The target is a nucleotidyltransferase domain-containing protein from Actinomycetota, possibly just one domain of it.

Target sequence: MRPAAVLERRRAERAGLLASARAFVARLPDALGLRAVAVFGSVARGDFNVWSDVDVLIVAEGLSDDYWSRLAALGDVPSGIEPVVWTSSEWSRQRARGNPIALEAERHGVWLVGSPEQLAV

Starting minibinder sequence: SEDEKERRFLIQESVYRQKRKGSRLVEKFLKELEEIGEEELSEELREKKRRVIELARRKNDFVAEFVRRGFTASPEAYREFEDIVRQLRELIEQ

The two are predicted to dock like this:
């Protein structure tokens, strides 16, 4: 396969993965109090492979303190989507502490809803 | 303390994410083998399938015990769990 054809296939693959994340975000329940969403990780960076999940950071306000219960509140999570679900307060704290997910989202994230600047206020 | 509460939350997050990633790898792998057909599997793929199933079972056993114990485990159990998930990734992703 020629190098140009490989790059075009890679771009199309990434675009499809991002489209699946957008579709997932469109179906998130209003009750979450959604503030922001970013795709992060290998898909956002572009170094994904055929086995990679789409890592999606969700910042919302209507969340349980129990992480396992938070996932139930998302509703149906499609195969291949890996959510991380934080409150605005948790985002701020993890960002201040240098949590790799927060740093990745700020540096390489594809923000589907909101932005890191909007979360800072 | 708030630091301890946050630490426990992040451990639950880590275990849950690793559980999901491992389960999806196994499911995707087994679906691909099912599409090939059991009779068509090479001996190498049959052996890999057996290893993946055993590792998946051990992964599920850790998670069940982790939940049963109130979202905690010994340091040795955490290390074993992480190694299981790493082995699954290595076997499936090559």
């Amino acid at each position: 396969m020629r190098p140009a054809a490989v790059l075009e296939r890679r771009r199309a693959e990434r675009a499809g993965l991002l489209a699946s994340a957008r579709a997932f975000v469109a179906r998130l329940p209003d009750a979450l109090g959604l503030r922001a969403v970013a795709v992060f990780g290998s898909v956002a960076r572009g170094d994904f492979n055929v086995w990679s999940d789409v890592d999606v950071l969700i910042v919302a306000e209507g969340l349980s303190d129990d992480y396992w219960s938070r996932l139930a509140a998302l509703g149906d999570v499609p195969s291949g989507i890996e959510p991380v679900v934080w409150t605005s307060s948790e985002w701020s704290r993890q960002r201040a502490r240098g949590n790799p997910i927060a740093l990745e989202a700020e540096r390489h994230g594809v923000w589907l809803v909101g932005s890191p600047e909007q979360l800072a206020v | 303390s708030e630091d301890e509460k946050e630490r426990r939350f992040l451990i639950q997050e880590s275990v849950y994410r690793q559980k999901r990633k491992g389960s999806r790898l196994v499911e995707k792998f087994l679906k691909e083998l099912e599409e090939i057909g059991e009779e068509e599997l090479s001996e190498e793929l049959r052996e890999k399938k057996r290893r993946v199933i055993e590792l998946a079972r051990r992964k599920n056993d850790f998670v069940a015990e982790f939940v049963r114990r109130g979202f905690t485990a010994s340091p040795e159990a955490y290390r074993e769990f992480e190694d299981i998930v790493r082995q699954l990734r290595e076997l499936i992703e090559q």

Nothing here is measured in a lab: every structure and every outcome is a computed prediction.

Trial 1. Should the binder mutation Phe71Tyr be considered a predicted downgrade from the starting design?

Result: No, it is essentially a lateral move, and the starting design stays. This loop residue rests against the target's Trp68 with either ring, so the added hydroxyl seems to offer little.

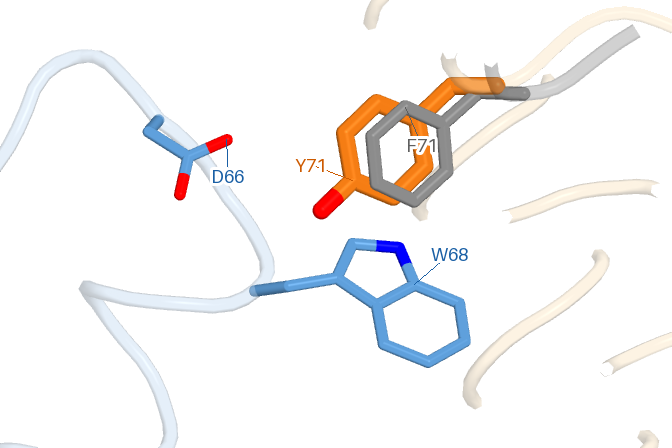
Phe71Tyr near the target's Asp66 and Trp68, with the old side chain gray, the new one orange and target residues blue. Only one of the repeated predictions is pictured each time, with dashes for its possible hydrogen bonds; the text counts only contacts that most of the models share.

Trial 2. Is the variant with Glu27Arg and Leu88Ile predicted to bind worse than the best design so far?

Result: No, it does better, and both mutations are kept. In the binder's first helix, Arg27 grazes the target's Ser79, where glutamate had no lasting contact. Position 88, in the third helix, has no stable target contact before or after, and binder Glu6 stops packing against the target's Arg97. These contacts do not explain the gain.

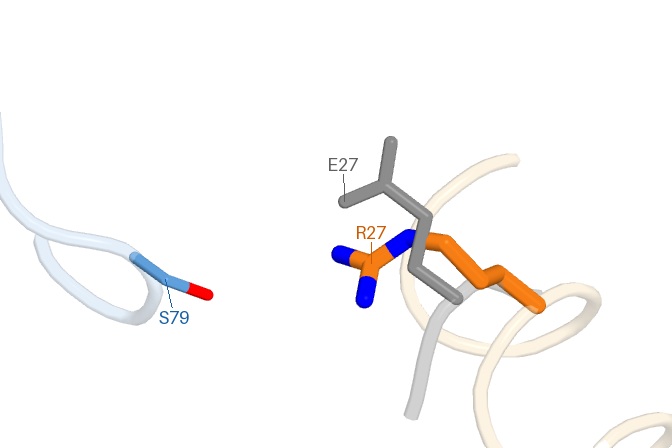
Glu27Arg beside the target's Ser79.

Trial 3. Claim: the variant with Ile11Leu and Tyr16Met is predicted to bind about as well as the best design so far. True or false?

Result: False; it does far better, and both mutations are carried forward. In the first helix, position 11 still has no regular target contact, while Met16 lies against the target's Tyr67 and Trp68, as tyrosine did. Binder Lys28 loses a hydrogen bond to the backbone of target Val50. Flexible methionine may fit the aromatic rings better, or leucine may favor the helix, but their effects cannot be separated.

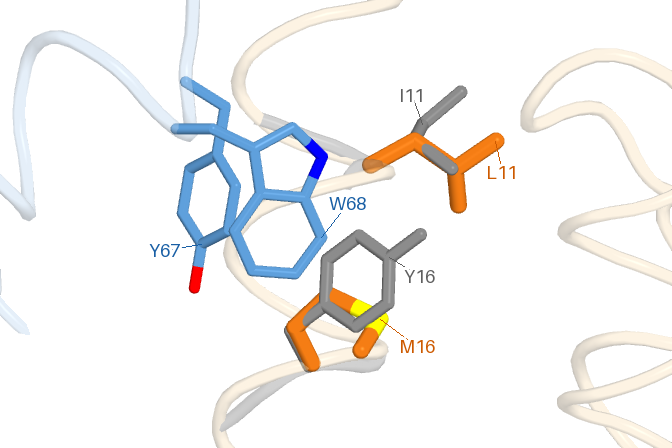
Tyr16Met and Ile11Leu, with the target's Tyr67 and Trp68.

Trial 4. Should Arg20Phe with Lys28Val be considered a predicted downgrade from the best design so far?

Result: Yes, a large one, and the pair is dropped. The variant cannot be placed reliably on the target. Previously, binder Arg20 hydrogen-bonded to the target's Tyr67 and formed a salt bridge with its Glu82, while binder Lys28 leaned on its Trp51. Phenylalanine cannot supply those polar bonds, and valine is short and less suited to a helix, so either could be responsible.

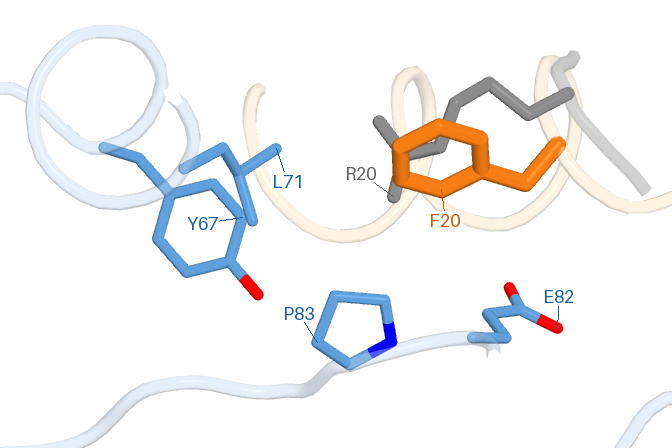
Arg20Phe with the target's Tyr67, Leu71, Glu82 and Pro83.

Trial 5. Is the variant with Glu13Gln and Glu93Met predicted to bind worse than the best design so far?

Result: Yes, worse, so neither is kept. Binder Gln13 still packs on the target's Tyr67 and bonds to its Val85 backbone, but lacks glutamate's hydrogen bond to its Trp86. Met93, in the third helix, stays against the target's Trp51 but gives up a hydrogen bond to its Asn49. Binder Leu10 also leaves target Trp86. Both carboxylates may matter as hydrogen-bond acceptors.

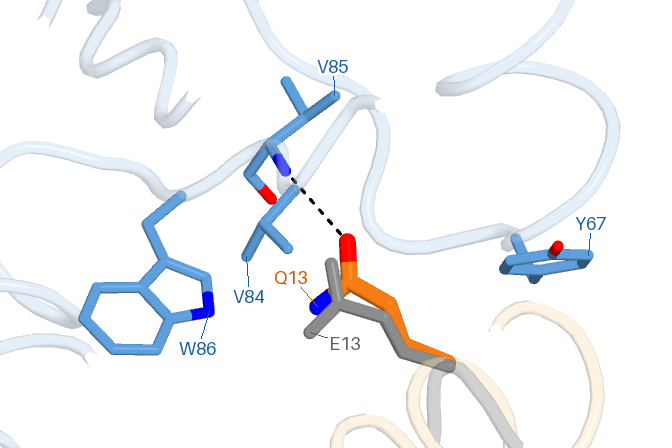
Glu13Gln with the target's Tyr67, Val84, Val85 and Trp86.

Trial 6. Claim: the Glu32Arg variant and the best design so far are predicted to bind about equally. True or false?

Result: True, and Glu32 stays. Both side chains reach from the first helix to the target's Trp51. That contact probably uses their carbon stems, which would explain why reversing the charge matters little.

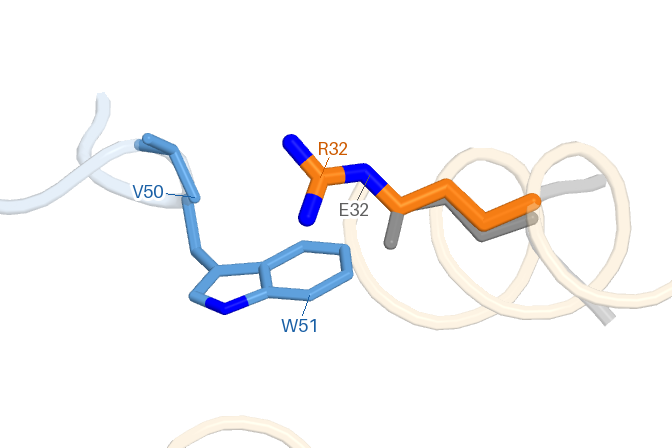
Glu32Arg beside the target's Val50 and Trp51.

Trial 7. Should Glu6Arg with Phe9Thr be considered a predicted downgrade from the best design so far?

Result: Yes, a severe one, and both are discarded. No dependable bound arrangement emerges. Binder Glu6 had formed salt bridges with the target's Arg93 and Arg97, despite the like charge of its Glu90 nearby, and binder Phe9 had rested on its Tyr67 and Arg70. Plausibly, the new arginine is repelled by the basic pair, while threonine is too small to replace the ring.

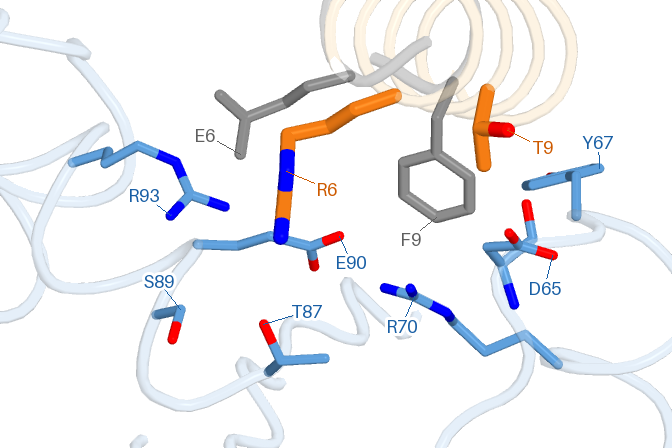
Glu6Arg and Phe9Thr laid onto the earlier design's pose, near the target's Tyr67, Arg70, Glu90 and Arg93.

Trial 8. Is the variant with Met16Ser and Arg24Met predicted to bind worse than the best design so far?

Result: Yes, far worse, and it is set aside. Binder Ser16 still touches the target's Tyr67 and Trp68, though with less nonpolar surface to offer. Binder Arg24 had salt bridges to the target's Asp53 and Glu82, whereas Met24 only skims that region. Contacts shift elsewhere too, with binder Glu13 losing its bond to the backbone of target Val85. Lost charge pairing and thinner packing could both contribute.

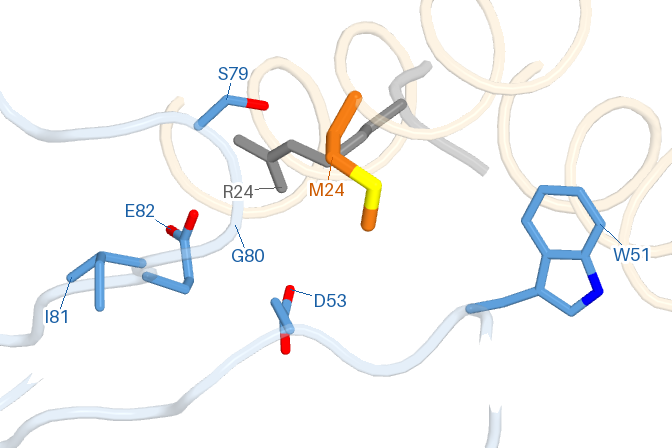
Arg24Met with the target's Trp51, Asp53, Ser79, Gly80 and Glu82.

Trial 9. Claim: the variant with Lys28Ala and Ile92Leu is predicted to bind about as well as the best design so far. True or false?

Result: False; it does far worse and is not kept. Binder Ala28 still meets the target's Trp51, but Leu92 trades isoleucine's packing on that residue for a backbone hydrogen bond. Binder Phe29 also loses Trp51, and binder Glu93 loses its bond to target Asn49. The pocket formed by the first and third helices appears to loosen around the tryptophan.

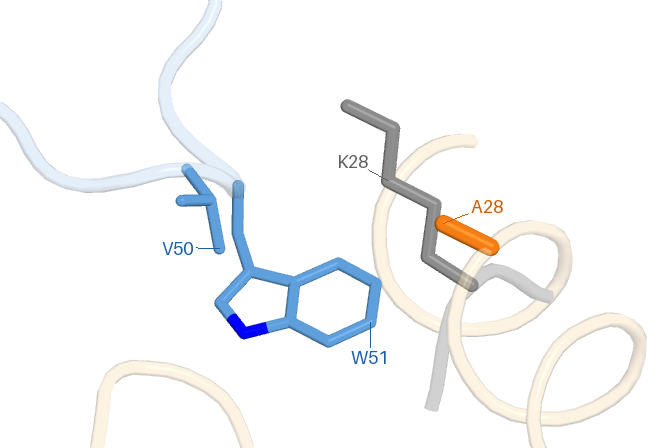
Lys28Ala beside the target's Val50 and Trp51.

Trial 10. Should Arg20Ala with Lys28Arg be considered a predicted downgrade from the best design so far?

Result: Yes, a large one, so both are dropped. Binder Ala20 hardly reaches the target's Glu82, forfeiting the salt bridge and the hydrogen bond to its Tyr67. Binder Arg28 stays on the target's Trp51 and adds a bond to its Val50 backbone. Meanwhile, binder Glu13 loses its bond to target Val85, and binder Glu32 leaves Trp51. Losing Arg20 is a plausible cause, but as in trial 4, position 28 changes too.

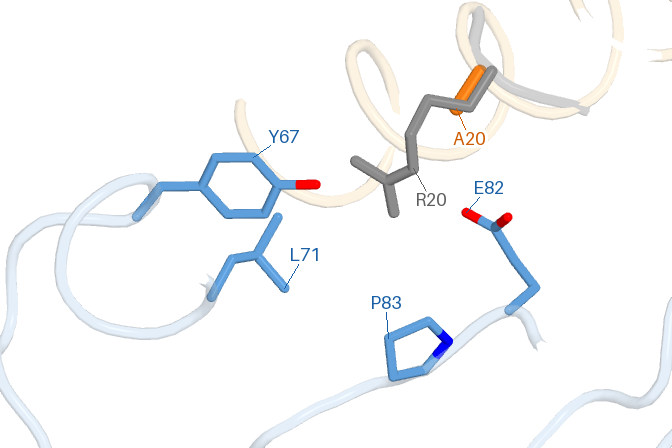
Arg20Ala with the target's Tyr67, Leu71, Glu82 and Pro83.

Trial 11. Is the variant with Phe9His and Leu25Gln predicted to bind worse than the best design so far?

Result: Yes, worse, and neither is retained. Binder His9 keeps the contacts with the target's Tyr67 and Arg70 and adds a hydrogen bond to the latter. Binder Gln25 only brushes the target's Trp51, where leucine had packed, and binder Arg24 stops packing on target Asp53 and Gly80. Both mutations put polar groups where nonpolar ones may fit better.

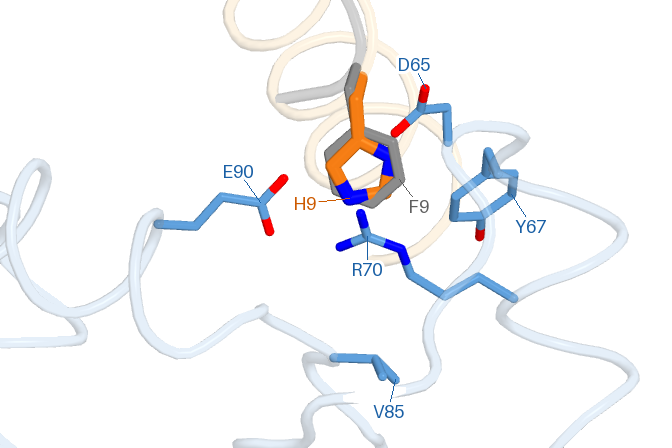
Phe9His with the target's Asp65, Tyr67, Arg70, Val85 and Glu90.

Trial 12. Claim: the variant with Leu10Thr and Ile92Val is predicted to bind about as well as the best design so far. True or false?

Result: False; it does worse and is discarded. Binder Thr10 hydrogen-bonds to the target's Gln94 but gives up leucine's packing on that residue and on Trp86. Binder Val92 still touches the target's Trp51. Bonds from binder Glu13 to target Val85 and from binder Glu93 to target Asn49 disappear. The smaller side chains may support their neighbors less well.

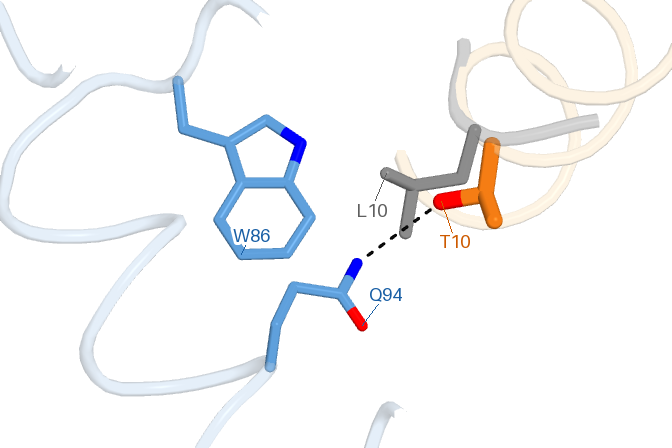
Leu10Thr beside the target's Trp86 and Gln94.

Trial 13. Should Glu6Ser with Gln12Glu be considered a predicted downgrade from the best design so far?

Result: Yes, a steep one, and the pair is dropped. Binder Ser6 makes only glancing contact with the target's Arg93, Gln94 and Arg97, and the salt bridges are gone. Binder Glu12 stays against the target's Tyr67 and gains a hydrogen bond to its Trp68. The missing charge at position 6 is a likely cost, though an acid beside those rings may also hurt.

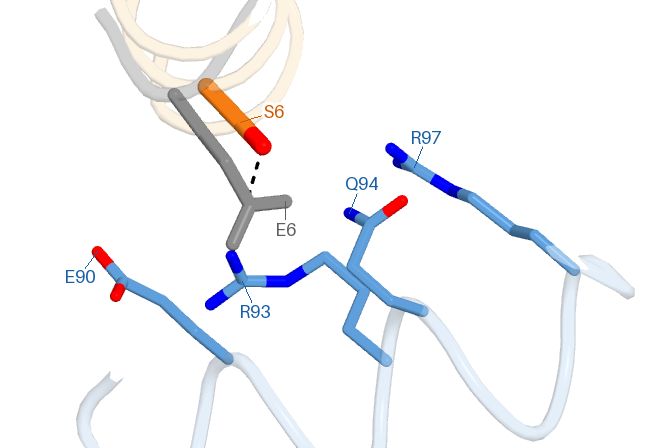
Glu6Ser with the target's Glu90, Arg93, Gln94 and Arg97.

Trial 14. Is the Glu13His variant predicted to bind worse than the best design so far?

Result: Yes, worse, so Glu13 stays. Binder His13 keeps the contacts with the target's Tyr67 and Val85 backbone and adds packing on its Val84, but loses the hydrogen bond to its Trp86. Binder Leu10 also leaves that tryptophan. Glutamine in trial 5 brought the same two losses, suggesting that glutamate best accepts the bond from the indole NH.

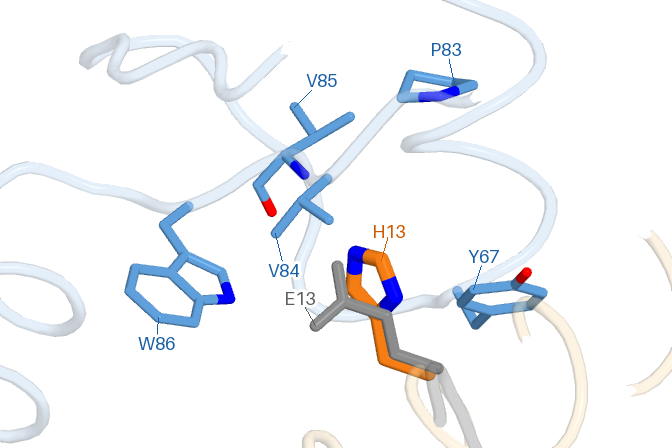
Glu13His with the target's Tyr67, Pro83, Val84, Val85 and Trp86.

Trial 15. Claim: the variant with Phe9His alone is predicted to bind about as well as the best design so far. True or false?

Result: False; it does worse, and Phe9 stays. As in trial 11, binder His9 packs on the target's Tyr67 and Arg70 and hydrogen-bonds to the arginine. This mutation is therefore costly by itself, despite the extra bond. The site probably prefers a larger, less polar ring.

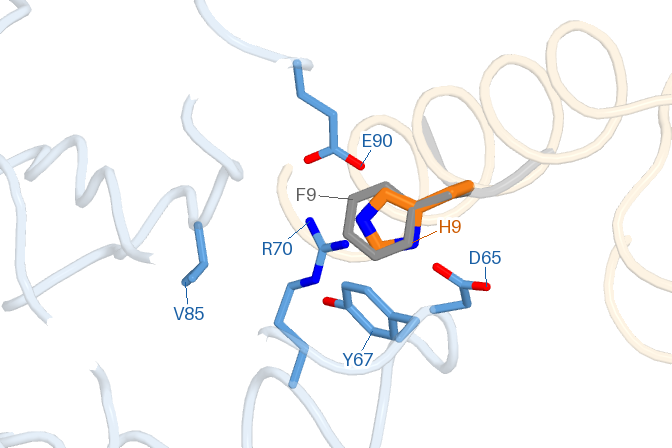
Phe9His alone, with the target's Asp65, Tyr67, Arg70, Val85 and Glu90.

Trial 16. Should Glu6Gly with Arg17Asp be considered a predicted downgrade from the best design so far?

Result: Yes, a large one, and neither is kept. The prediction finds no trustworthy placement for this variant. Binder Arg17 had packed on the target's Phe40 and Val84 and formed a salt bridge with its Asp55, which aspartate would be expected to repel. Glycine removes binder Glu6's salt bridges to the target's Arg93 and Arg97 and may also weaken the helix.

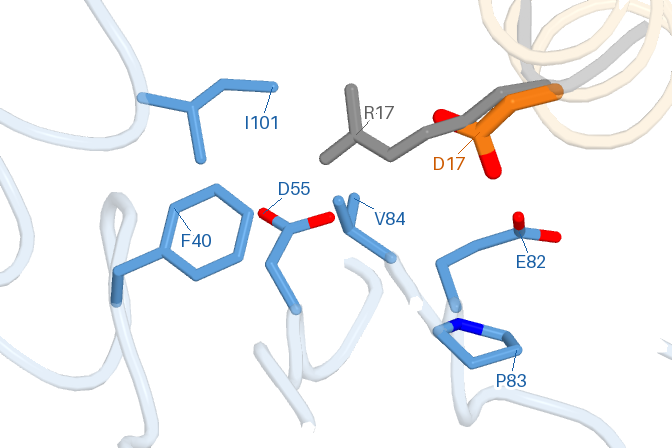
Arg17Asp laid onto the earlier design's pose, near the target's Phe40, Asp55, Glu82 and Val84.

Trial 17. Is the Gln12Ile variant predicted to bind worse than the best design so far?

Result: No, it does better, and Ile12 is carried forward. Glutamine at this first-helix position packed only on the target's Tyr67, whereas isoleucine also engages its Trp68. A compact nonpolar side chain seems to suit these rings, enough to outweigh the loss of binder Glu13's bond to the backbone of target Val85.

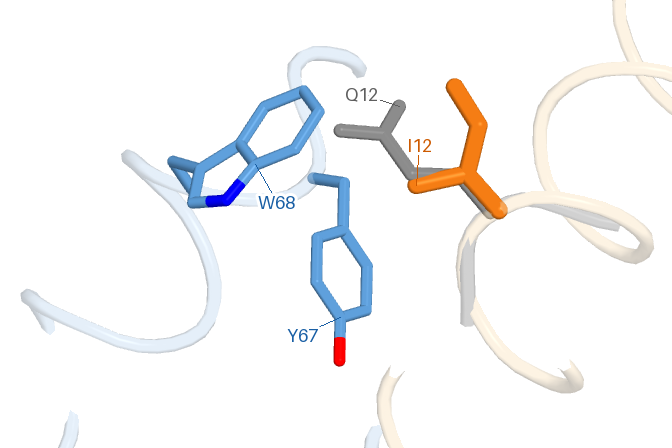
Gln12Ile beside the target's Tyr67 and Trp68.

Trial 18. Claim: the variant with Ile12Tyr and Lys28Arg is predicted to bind about as well as the best design so far. True or false?

Result: False; it does far worse and is dropped. Binder Tyr12 touches the target's Trp68 but not its Tyr67, and binder Arg28 again rests on target Trp51 and bonds to the Val50 backbone. The binder's Glu6, Met16 and Arg17 lose packing on the target's Arg93, Tyr67 and Phe40, respectively. Bulky tyrosine may shift the helix, but Arg28 appears in both this setback and trial 10, so it may contribute.

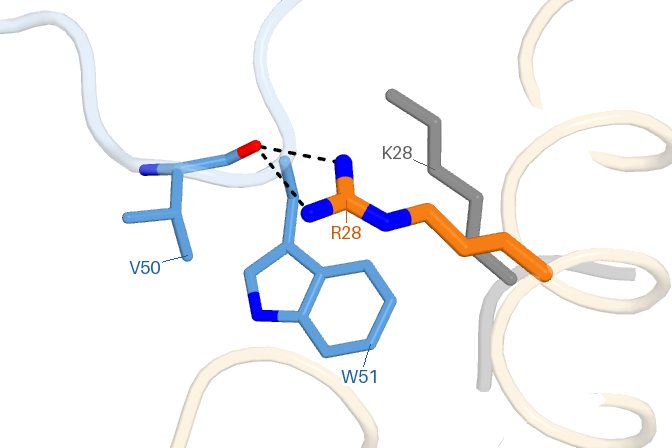
Lys28Arg beside the target's Val50 and Trp51.

Trial 19. Should Asp83Ser be considered a predicted downgrade from the best design so far?

Result: No, it is a sideways step, and Asp83 stays. Neither side chain at this position in the binder's third helix has a lasting target contact, which probably explains the indifference.

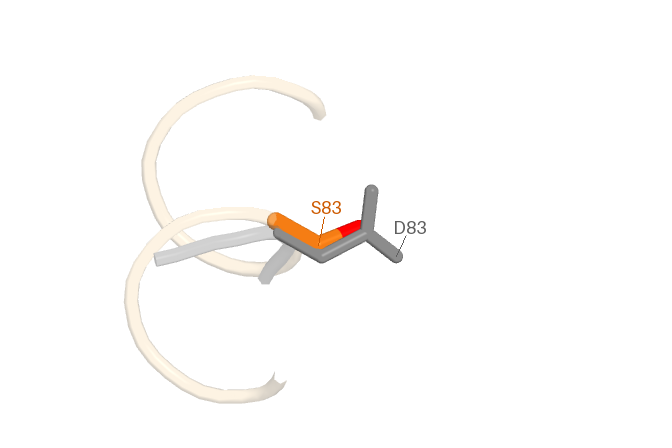
Asp83Ser, with no target residue close enough to be drawn.

The best design overall comes from trial 17 and carries Ile11Leu, Gln12Ile, Tyr16Met, Glu27Arg and Leu88Ile. Its interface is modelled with confidence, and it is predicted to bind far better than the starting design.

Final sequence: SEDEKERRFLLIESVMRQKRKGSRLVRKFLKELEEIGEEELSEELREKKRRVIELARRKNDFVAEFVRRGFTASPEAYREFEDIVRQIRELIEQ

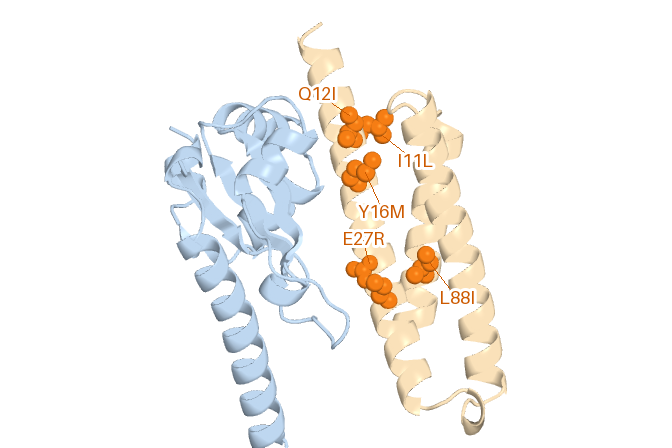
The final complex, with the target pale blue, the binder pale orange and side chains that differ from the start as orange spheres.

For this target, the predictions favor a long first helix that matches charged and nonpolar patches in turn. Binder Glu6 faces the target's Arg93 and Arg97, and binder Glu13 accepts a hydrogen bond from its Trp86. Binder Arg17, Arg20, Lys21 and Arg24 meet the acidic patch of target Asp53, Asp55 and Glu82.

Around the target's Tyr67 and Trp68, the predictions favor nonpolar side chains: the binder's Phe9, Ile12 and Met16, with phenylalanine or tyrosine at 71. The target's Trp51 is best left enclosed by the binder's Leu25, Lys28, Phe29, Ile92 and Glu93, with either glutamate or arginine at 32.

The predictions argue against removing or reversing the paired charges, shrinking the side chains that pack on aromatic rings, or trading nonpolar packing for an extra hydrogen bond. The evidence is most direct at binder positions 9, 12 and 13, where single mutations change the outcome; most other preferences are inferred from paired mutations and modelled contacts.